The site on Csx20, a CRISPR-associated protein from Polaribacter, poses a mixed chemical problem. Exposed proline, leucine and tryptophan side chains lie among acids, lysines and open backbone groups, so a binder has to cover nonpolar surface while replacing the water around any polar group it buries. Everything said here about structure and binding comes from computed predictions, not measurements.

The target sequence: MKKKVFVLFSHNLVEDQIVELKTTYKVTDIVRLPVELQNLWGNIPPEPKDIVAIIAPIKKWLIAEASISDFVIVQGDFGVTFNIINWCLEQDFIPIYATSKRVHEEEYLPDGSIKISKNFKHVQFRKYQK

The starting antibody Fv: VH: EVQLQESGPSLVKPSQTLSLTCSVTGDSVSRYRWSWIRKFPGNKLEYMGYINGRGRTEYHPSLKSRISITRDTSKNQYYLQLNSVTTEDTATYYCASQRNDVWGAGTTVTVSS VL: DIVLTQSPATLSVTPGDSVSLSCRASQSVQMFLHWYQQKSHESPRLLIKYASQLLSGIPSRFSGSGSGTDFTLSINSVETEDFGMYFCQQLYDFPFTFGGGTKLEIK

A model of the two together, with the target as the first chain:
Amino acid sequence: MKKKVFVLFSHNLVEDQIVELKTTYKVTDIVRLPVELQNLWGNIPPEPKDIVAIIAPIKKWLIAEASISDFVIVQGDFGVTFNIINWCLEQDFIPIYATSKRVHEEEYLPDGSIKISKNFKHVQFRKYQK
Amino acid sequence: EVQLQESGPSLVKPSQTLSLTCSVTGDSVSRYRWSWIRKFPGNKLEYMGYINGRGRTEYHPSLKSRISITRDTSKNQYYLQLNSVTTEDTATYYCASQRNDVWGAGTTVTVSS
Amino acid sequence: DIVLTQSPATLSVTPGDSVSLSCRASQSVQMFLHWYQQKSHESPRLLIKYASQLLSGIPSRFSGSGSGTDFTLSINSVETEDFGMYFCQQLYDFPFTFGGGTKLEIK
Repeated sequence: MKKKVFVLFSHNLVEDQIVELKTTYKVTDIVRLPVELQNLWGNIPPEPKDIVAIIAPIKKWLIAEASISDFVIVQGDFGVTFNIINWCLEQDFIPIYATSKRVHEEEYLPDGSIKISKNFKHVQFRKYQK
Repeated sequence: EVQLQESGPSLVKPSQTLSLTCSVTGDSVSRYRWSWIRKFPGNKLEYMGYINGRGRTEYHPSLKSRISITRDTSKNQYYLQLNSVTTEDTATYYCASQRNDVWGAGTTVTVSS
Repeated sequence: DIVLTQSPATLSVTPGDSVSLSCRASQSVQMFLHWYQQKSHESPRLLIKYASQLLSGIPSRFSGSGSGTDFTLSINSVETEDFGMYFCQQLYDFPFTFGGGTKLEIK
């Protein structure tokens, strides 16, 4: 049985994330939002009090493209994420999210100084739990 | 890969019931939304209705009183039943997958005395 | 029901010409508009999903544009295998209606 993952995420997936989806989750297809819906996901307007009509096109797309037991990565606006997680569970979709940890990296520059940066490394995908 | 094949009669008399079968291979009929679509003489397409992975159906309002779409998960098939047919139901009938990206070959049904 | 009006009904062209086919919806369908090709004695073939997404295996001479109520299917440099019927379908609200079609034929 071939499973897909649908990506409601504000970032491009990195290699570690792609590897985990294909190896641990046995996903055969990683499906991104259409450009119009990706723009919506990244730019949820803050002014409206009601988000239901605003995110309806994303749900229409998932209903059209996803099957029972497919995965959906859901990470974005807190209110929209909460709504879509609950809706995914009602549709028998499997909502998941990425976890990361902060990593400190040091770089020695040609002038002898040290550049310290903080990066985030992927750890795993985790199912949303009730 | 998913494949669809229609089967059923090519000739039905007026007032009778049209019954068609769509055989699905390559995936489970219980996972997806499956459609019946027909094409009339004159190249007009009509979306008749669907059955989803939970067995829920939605039918075109003009057909609601006489259409039934059902499935048999053990045979991996879904069905169209259209009651009280008239000559206006003469068409080529297609089954199609959830995304309308896979269609059966179609079966032509003539309603005639 | 959302009505889709396709124009022209027939388009006669010579191979190599570039063409545009119109689909107009009676109300906004946002980006939920598909395009199909149907040749004689064949099933409909999905070309474009969601107004502009070209399906894998469809030649790049096909493209789609538009949103809301006005949609266009473009074929750059028509080839002999492109002649046939073209239909639009909206998937915004049930019933998921089709347009009346455009016949692309050789001049």

HC and LC mark the binder's heavy and light chains, each numbered sequentially, and residues without a prefix belong to the target. At the start, the light chain covers a helical face around K60 and W61, the heavy chain meets the N-terminus and the loops carrying I68 and D92, and both converge on E65.

## Round 1: HC S30G and LC Y50H

If HC S30G and LC Y50H are introduced, binding is predicted to weaken sharply. HC S30, in CDR-H1, only grazes I68, whereas LC Y50, in CDR-L2, lies against W61 and E65 and hydrogen-bonds to the latter. The variant cannot be placed reliably. Histidine may be too short to do both jobs, though glycine could also loosen its loop. The starting design remains the running best.

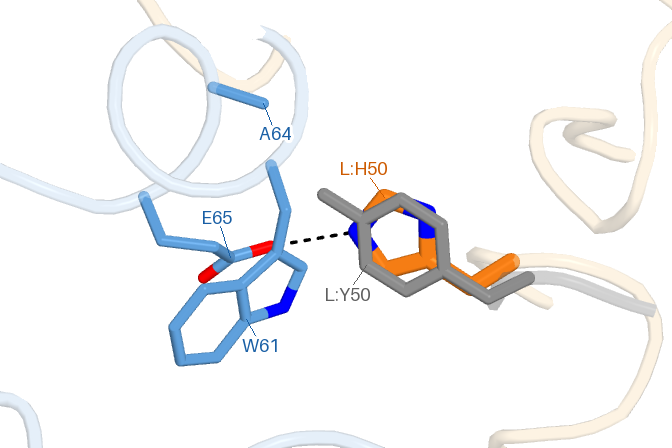
LC Y50H beside W61, A64 and E65, with the old side chain gray, the new one orange and target residues blue. The close-ups each come from a single predicted structure, whose polar contacts are dashed; the text goes by what most predictions agree on, which may be fewer bonds.

## Round 2: HC V29I

Benchmarked against the running best, HC V29I ranks higher for predicted binding and is carried forward. Neither side chain keeps steady contact with the target. Nearby, HC R31 gains packing against I68, while HC Q98 loses its hydrogen bond to the I63 backbone. The effect looks indirect, perhaps because the extra carbon adjusts how CDR-H1 sits.

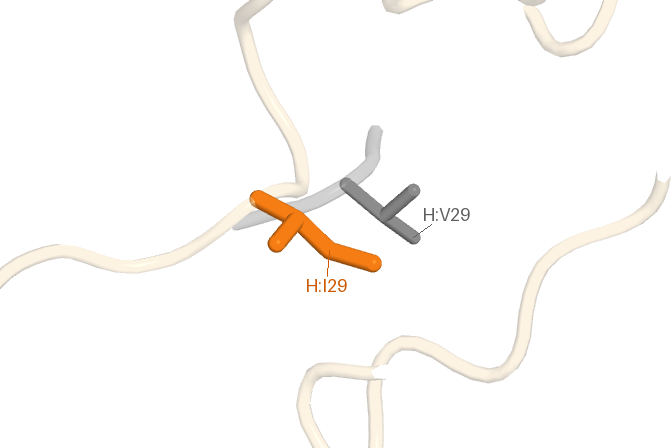
HC V29I, with no target residue near enough to be drawn.

## Round 3: LC Y50T and LC D93R

The variant with LC Y50T and LC D93R is predicted to be a far worse binder than the running best, and is dropped. No trustworthy pose emerges, and either substitution could be responsible. Threonine lacks the ring that covers W61, while arginine puts a positive charge where LC D93, in CDR-L3, forms a salt bridge with K60.

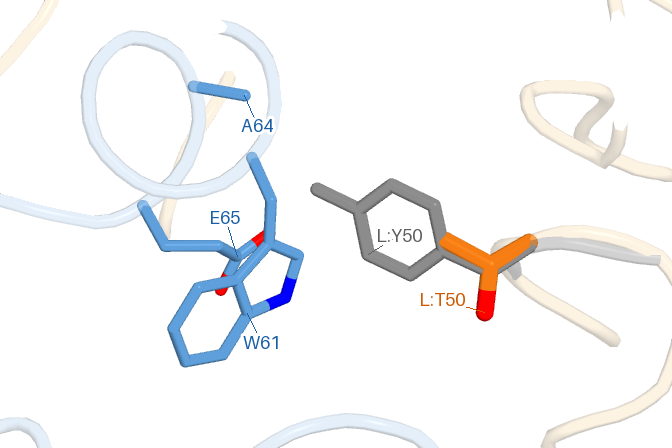
LC Y50T laid onto the earlier pose, beside W61, A64 and E65.

## Round 4: LC M31I and LC D93Y

When LC M31I and LC D93Y are introduced, predicted binding improves, and both join the running best. In CDR-L1, methionine packs against P34 and L37, and isoleucine reaches E36 as well. The tyrosine gives up the K60 salt bridge and finds no steady partner, but LC Q30 and LC Y92 now rest on P57. Broader packing may outweigh the lost ion pair, though neither substitution can be credited alone.

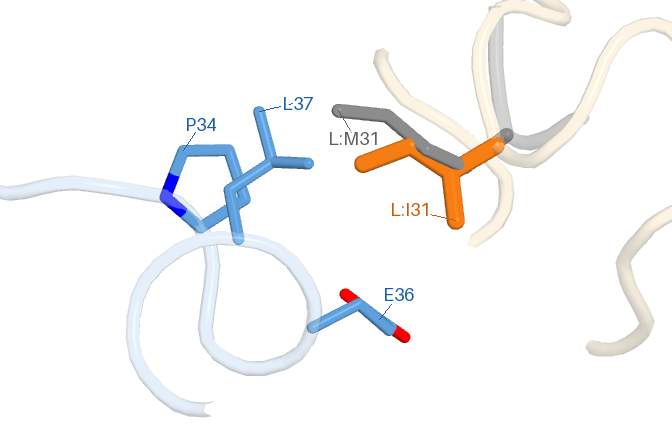
LC M31I beside P34, E36 and L37.

## Round 5: HC Y32R

Predicted affinity following HC Y32R turns out about the same. In CDR-H1, the tyrosine's packing against S67 gives way to a hydrogen bond from arginine, and HC Q98 regains the I63 backbone. This looks like an even exchange, and the tyrosine stays.

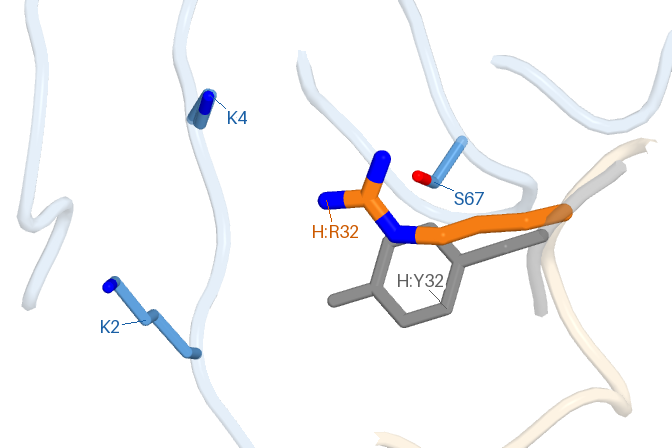
HC Y32R near K2, K4 and S67.

## Round 6: HC Y32F and HC R54Q

With HC Y32F and HC R54Q, the modelled association seems to hold, and the running best is unchanged. Phenylalanine packs against S67 as tyrosine does. In CDR-H2, glutamine keeps the arginine's contacts with I68 and the E90 backbone, adds packing against Q91, and replaces the D92 salt bridge with a hydrogen bond. HC Q98 again recovers I63. Apparently neither the hydroxyl nor the charge is essential.

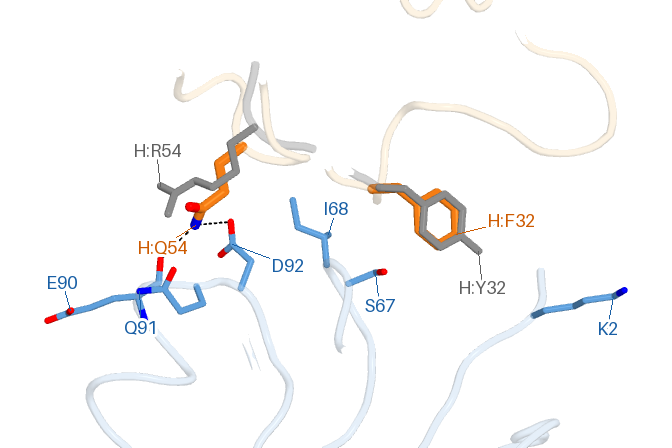
HC Y32F and HC R54Q with S67, I68, E90, Q91 and D92.

## Round 7: HC Q98N and LC I31F

If HC Q98N and LC I31F are introduced, binding is expected to weaken, so neither is kept. Phenylalanine retains isoleucine's partners. In CDR-H3, however, HC Q98 hydrogen-bonds to the A64 and A66 backbone, and asparagine, a methylene shorter, merely brushes A64. HC R31 also loses packing and a hydrogen bond at I68, and HC R99 loses the E65 backbone. Lost reach is a plausible cause, though the bulkier ring may contribute.

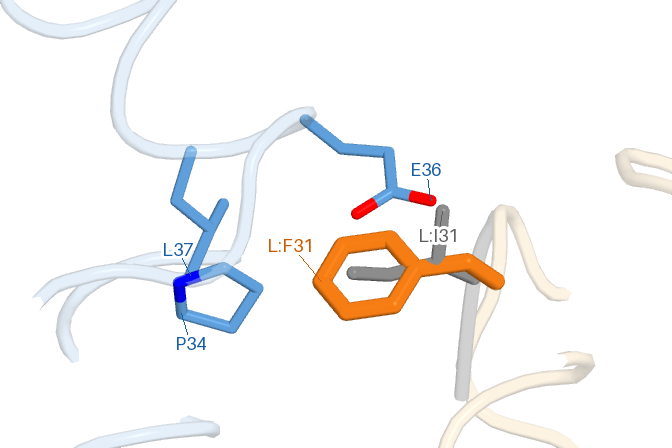
LC I31F beside P34, E36 and L37.

## Round 8: HC R31E and HC Y32W

Set against the running best, the variant with HC R31E and HC Y32W ranks far lower for predicted binding and is discarded. HC R31 packs against M1, S67 and I68, hydrogen-bonds to the K2 and I68 backbone, and pairs with D70. Glutamate keeps only the M1 packing and uses its backbone to hydrogen-bond to S67. Tryptophan still touches S67, but CDR-H3 loses contacts along A64 to A66. I suspect the charge reversal, since a carboxylate suits neither carbonyls nor aspartate, but the tryptophan is not cleared.

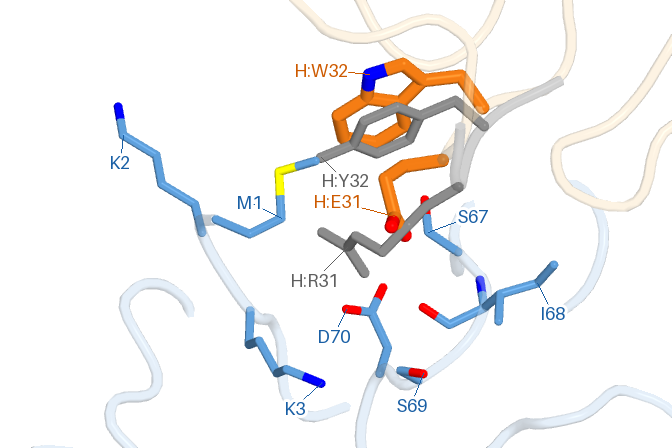
HC R31E and HC Y32W with M1, K2, S67, I68 and D70.

## Round 9: LC I31Y

The LC I31Y variant is modelled as a much worse binder than the running best, so isoleucine stays. Tyrosine touches E36 but loses P34 and L37. Because phenylalanine retains both, the hydroxyl may be what steers this ring off the nonpolar patch.

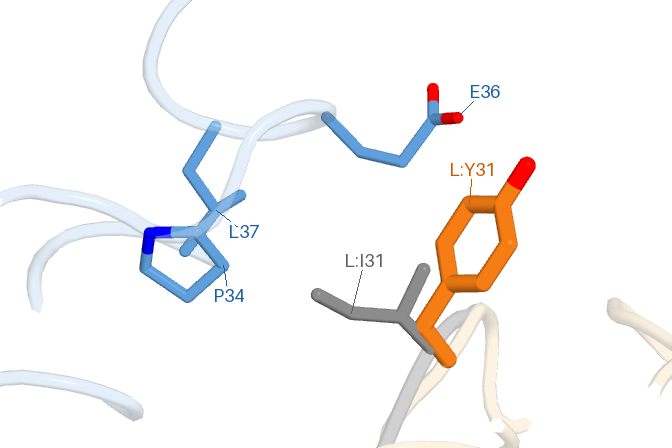
LC I31Y beside P34, E36 and L37.

## Round 10: LC Y50E and LC Q53R

When LC Y50E and LC Q53R enter the running best, predicted binding is greatly weakened, and both are dropped. Glutamate hydrogen-bonds to W61, but forfeits the tyrosine's packing on P34, W61 and E65 and brings its own charge close to E65. The arginine, also in CDR-L2, just trades a faint touch on P34 for one on W61. Heavy-chain packing on I68 and A64 slips too. Repulsion and the missing ring seem the likeliest causes.

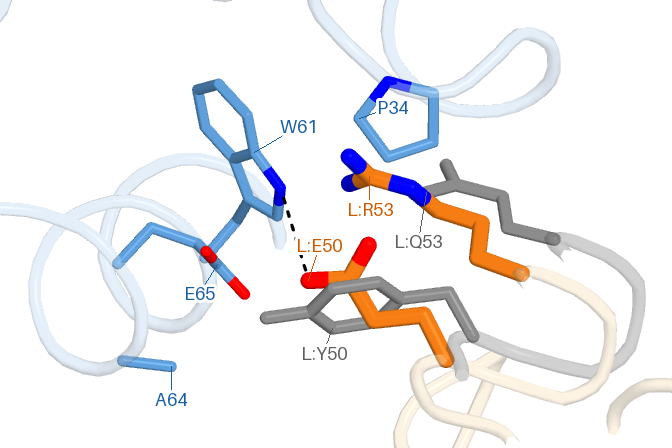
LC Y50E and LC Q53R with P34, W61, A64 and E65.

## Round 11: HC Y32H and HC R54Q

Computed affinity following HC Y32H and HC R54Q comes out higher, making this the running best. The glutamine repeats its round 6 contacts, so the difference from that variant is histidine in place of phenylalanine. Histidine both packs against S67 and hydrogen-bonds to it, where the other residues tried here manage one or the other. HC Q98 also bonds to S67 and regains I63. A compact polar ring seems to suit this serine.

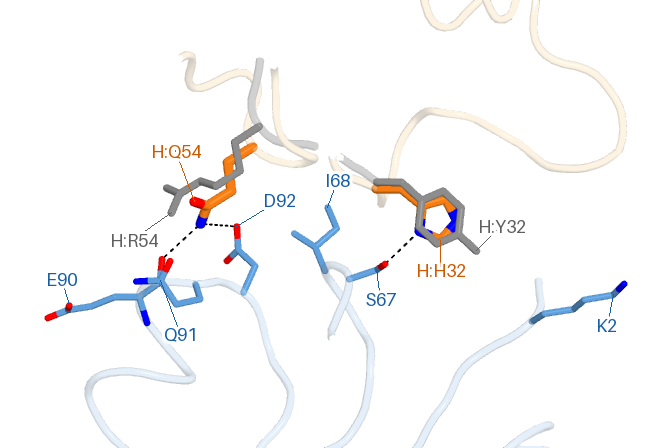
HC Y32H and HC R54Q with S67, I68, E90, Q91 and D92.

## Round 12: LC Y50E

With LC Y50E alone, the predicted association deteriorates badly, and the tyrosine is retained. The binder adopts a different pose, in which glutamate pairs with K127 instead of engaging W61 and E65. That salt bridge is evidently poor compensation, and this substitution could account for round 10 by itself.

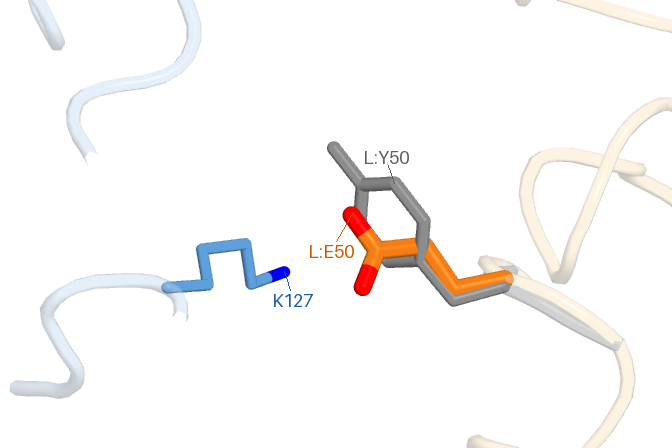
LC Y50E with K127, the old binder laid onto the new pose.

## Round 13: LC Q30E

If LC Q30E is introduced, binding is predicted to fall steeply, so glutamine stays. It packs against P57 from CDR-L1, while the variant yields no dependable pose. The shapes are nearly identical, which points to charge, but the contacts do not explain so large a loss.

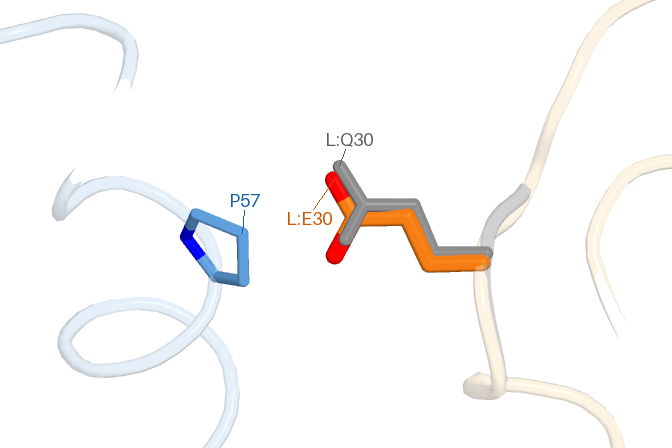
LC Q30E laid onto the earlier pose, beside P57.

## Round 14: HC R56K and LC I31M

Compared with the running best, the variant with HC R56K and LC I31M ranks about equally for predicted binding and is not adopted. Neither basic residue in CDR-H2 holds a steady contact, and methionine covers P34, E36 and L37 just as isoleucine does. Either aliphatic side chain seems to serve, which cautions against crediting round 4 to isoleucine.

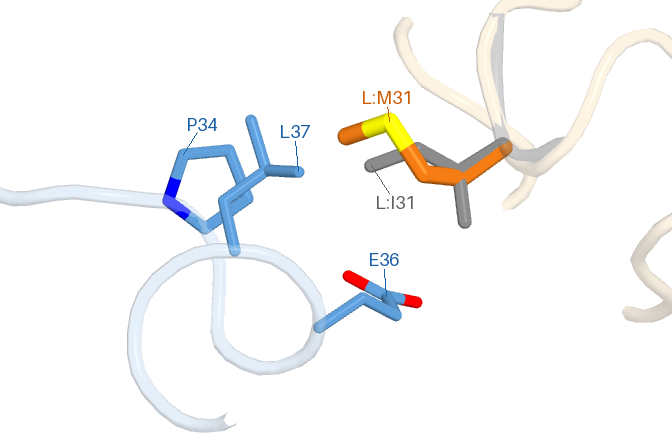
LC I31M beside P34, E36 and L37.

## Round 15: HC R33S and LC I31T

The variant with HC R33S and LC I31T is expected to bind far worse than the running best, and is set aside. The pose changes, with serine losing the packing of HC R33, in CDR-H1, against I63, and threonine losing P34, E36 and L37. Both replacements are smaller and offer less carbon to pack with, so either or both may be responsible.

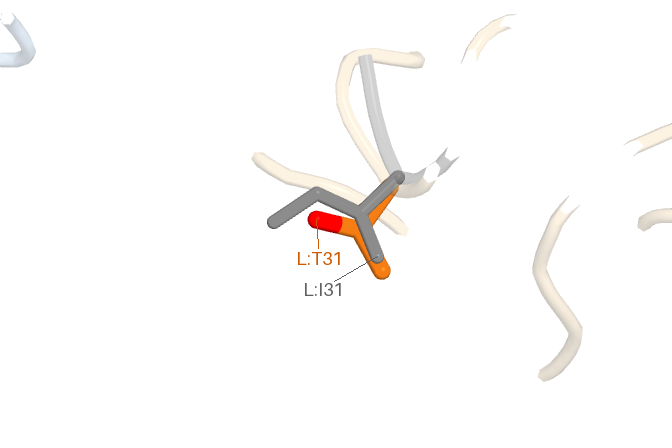
LC I31T, the old binder laid onto the new pose, with no target residue near enough to be drawn.

## Round 16: HC R33G and LC Y92T

When HC R33G and LC Y92T are introduced, predicted binding is much weakened, and neither is kept. Glycine abandons I63. Threonine, in CDR-L3, still touches K60 but loses P57 and the backbone hydrogen bond to K60. HC Q98 also lets go of I63 and A64. Large side chains may brace this region, though their separate contributions are unresolved.

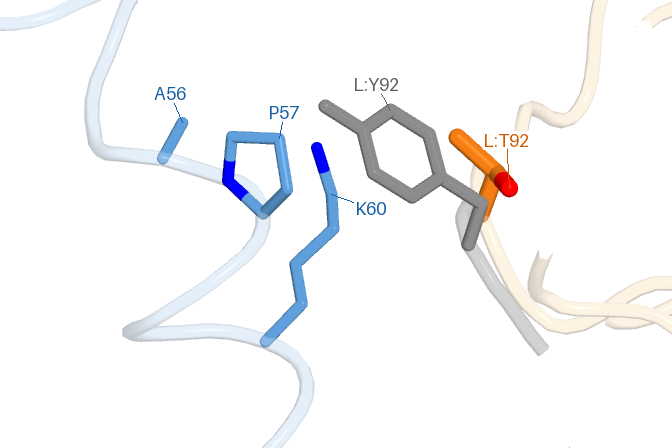
LC Y92T near A56, P57 and K60.

## What the target asks of a binder

The overall best comes from round 11 and carries HC V29I, HC Y32H, HC R54Q, LC M31I and LC D93Y. Its interface is modelled with confidence, and its predicted binding is far better than that of the starting design.

The final sequence: VH: EVQLQESGPSLVKPSQTLSLTCSVTGDSISRHRWSWIRKFPGNKLEYMGYINGQGRTEYHPSLKSRISITRDTSKNQYYLQLNSVTTEDTATYYCASQRNDVWGAGTTVTVSS VL: DIVLTQSPATLSVTPGDSVSLSCRASQSVQIFLHWYQQKSHESPRLLIKYASQLLSGIPSRFSGSGSGTDFTLSINSVETEDFGMYFCQQLYYFPFTFGGGTKLEIK

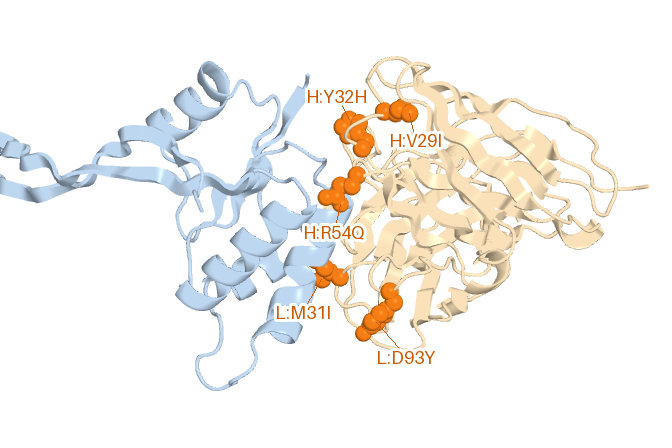
The final complex, target pale blue and binder pale orange, with side chains that differ from the start as orange spheres.

On the light chain, the predictions favor tyrosine at LC 50 against W61 and E65, isoleucine or methionine at LC 31 over P34 and L37, and neutral glutamine at LC 30. LC F32 and LC Y92 supply aromatic cover around P57 and K60, while LC K49 and HC R99 pair with E65, though LC F32 and these basic residues were never varied.

On the heavy chain, they favor arginine at HC 31 for D70 and the nearby backbone, histidine at HC 32 for S67, glutamine's reach at HC 98, and isoleucine in support at HC 29. The salt bridges to K60 and D92 appear dispensable.

They argue against glutamate at LC 30 or LC 50 and tyrosine at LC 31. Less firmly, because the evidence comes from paired substitutions, they also discourage an acid at HC 31 and smaller side chains at HC 33, HC 98, LC 31, LC 50 and LC 92.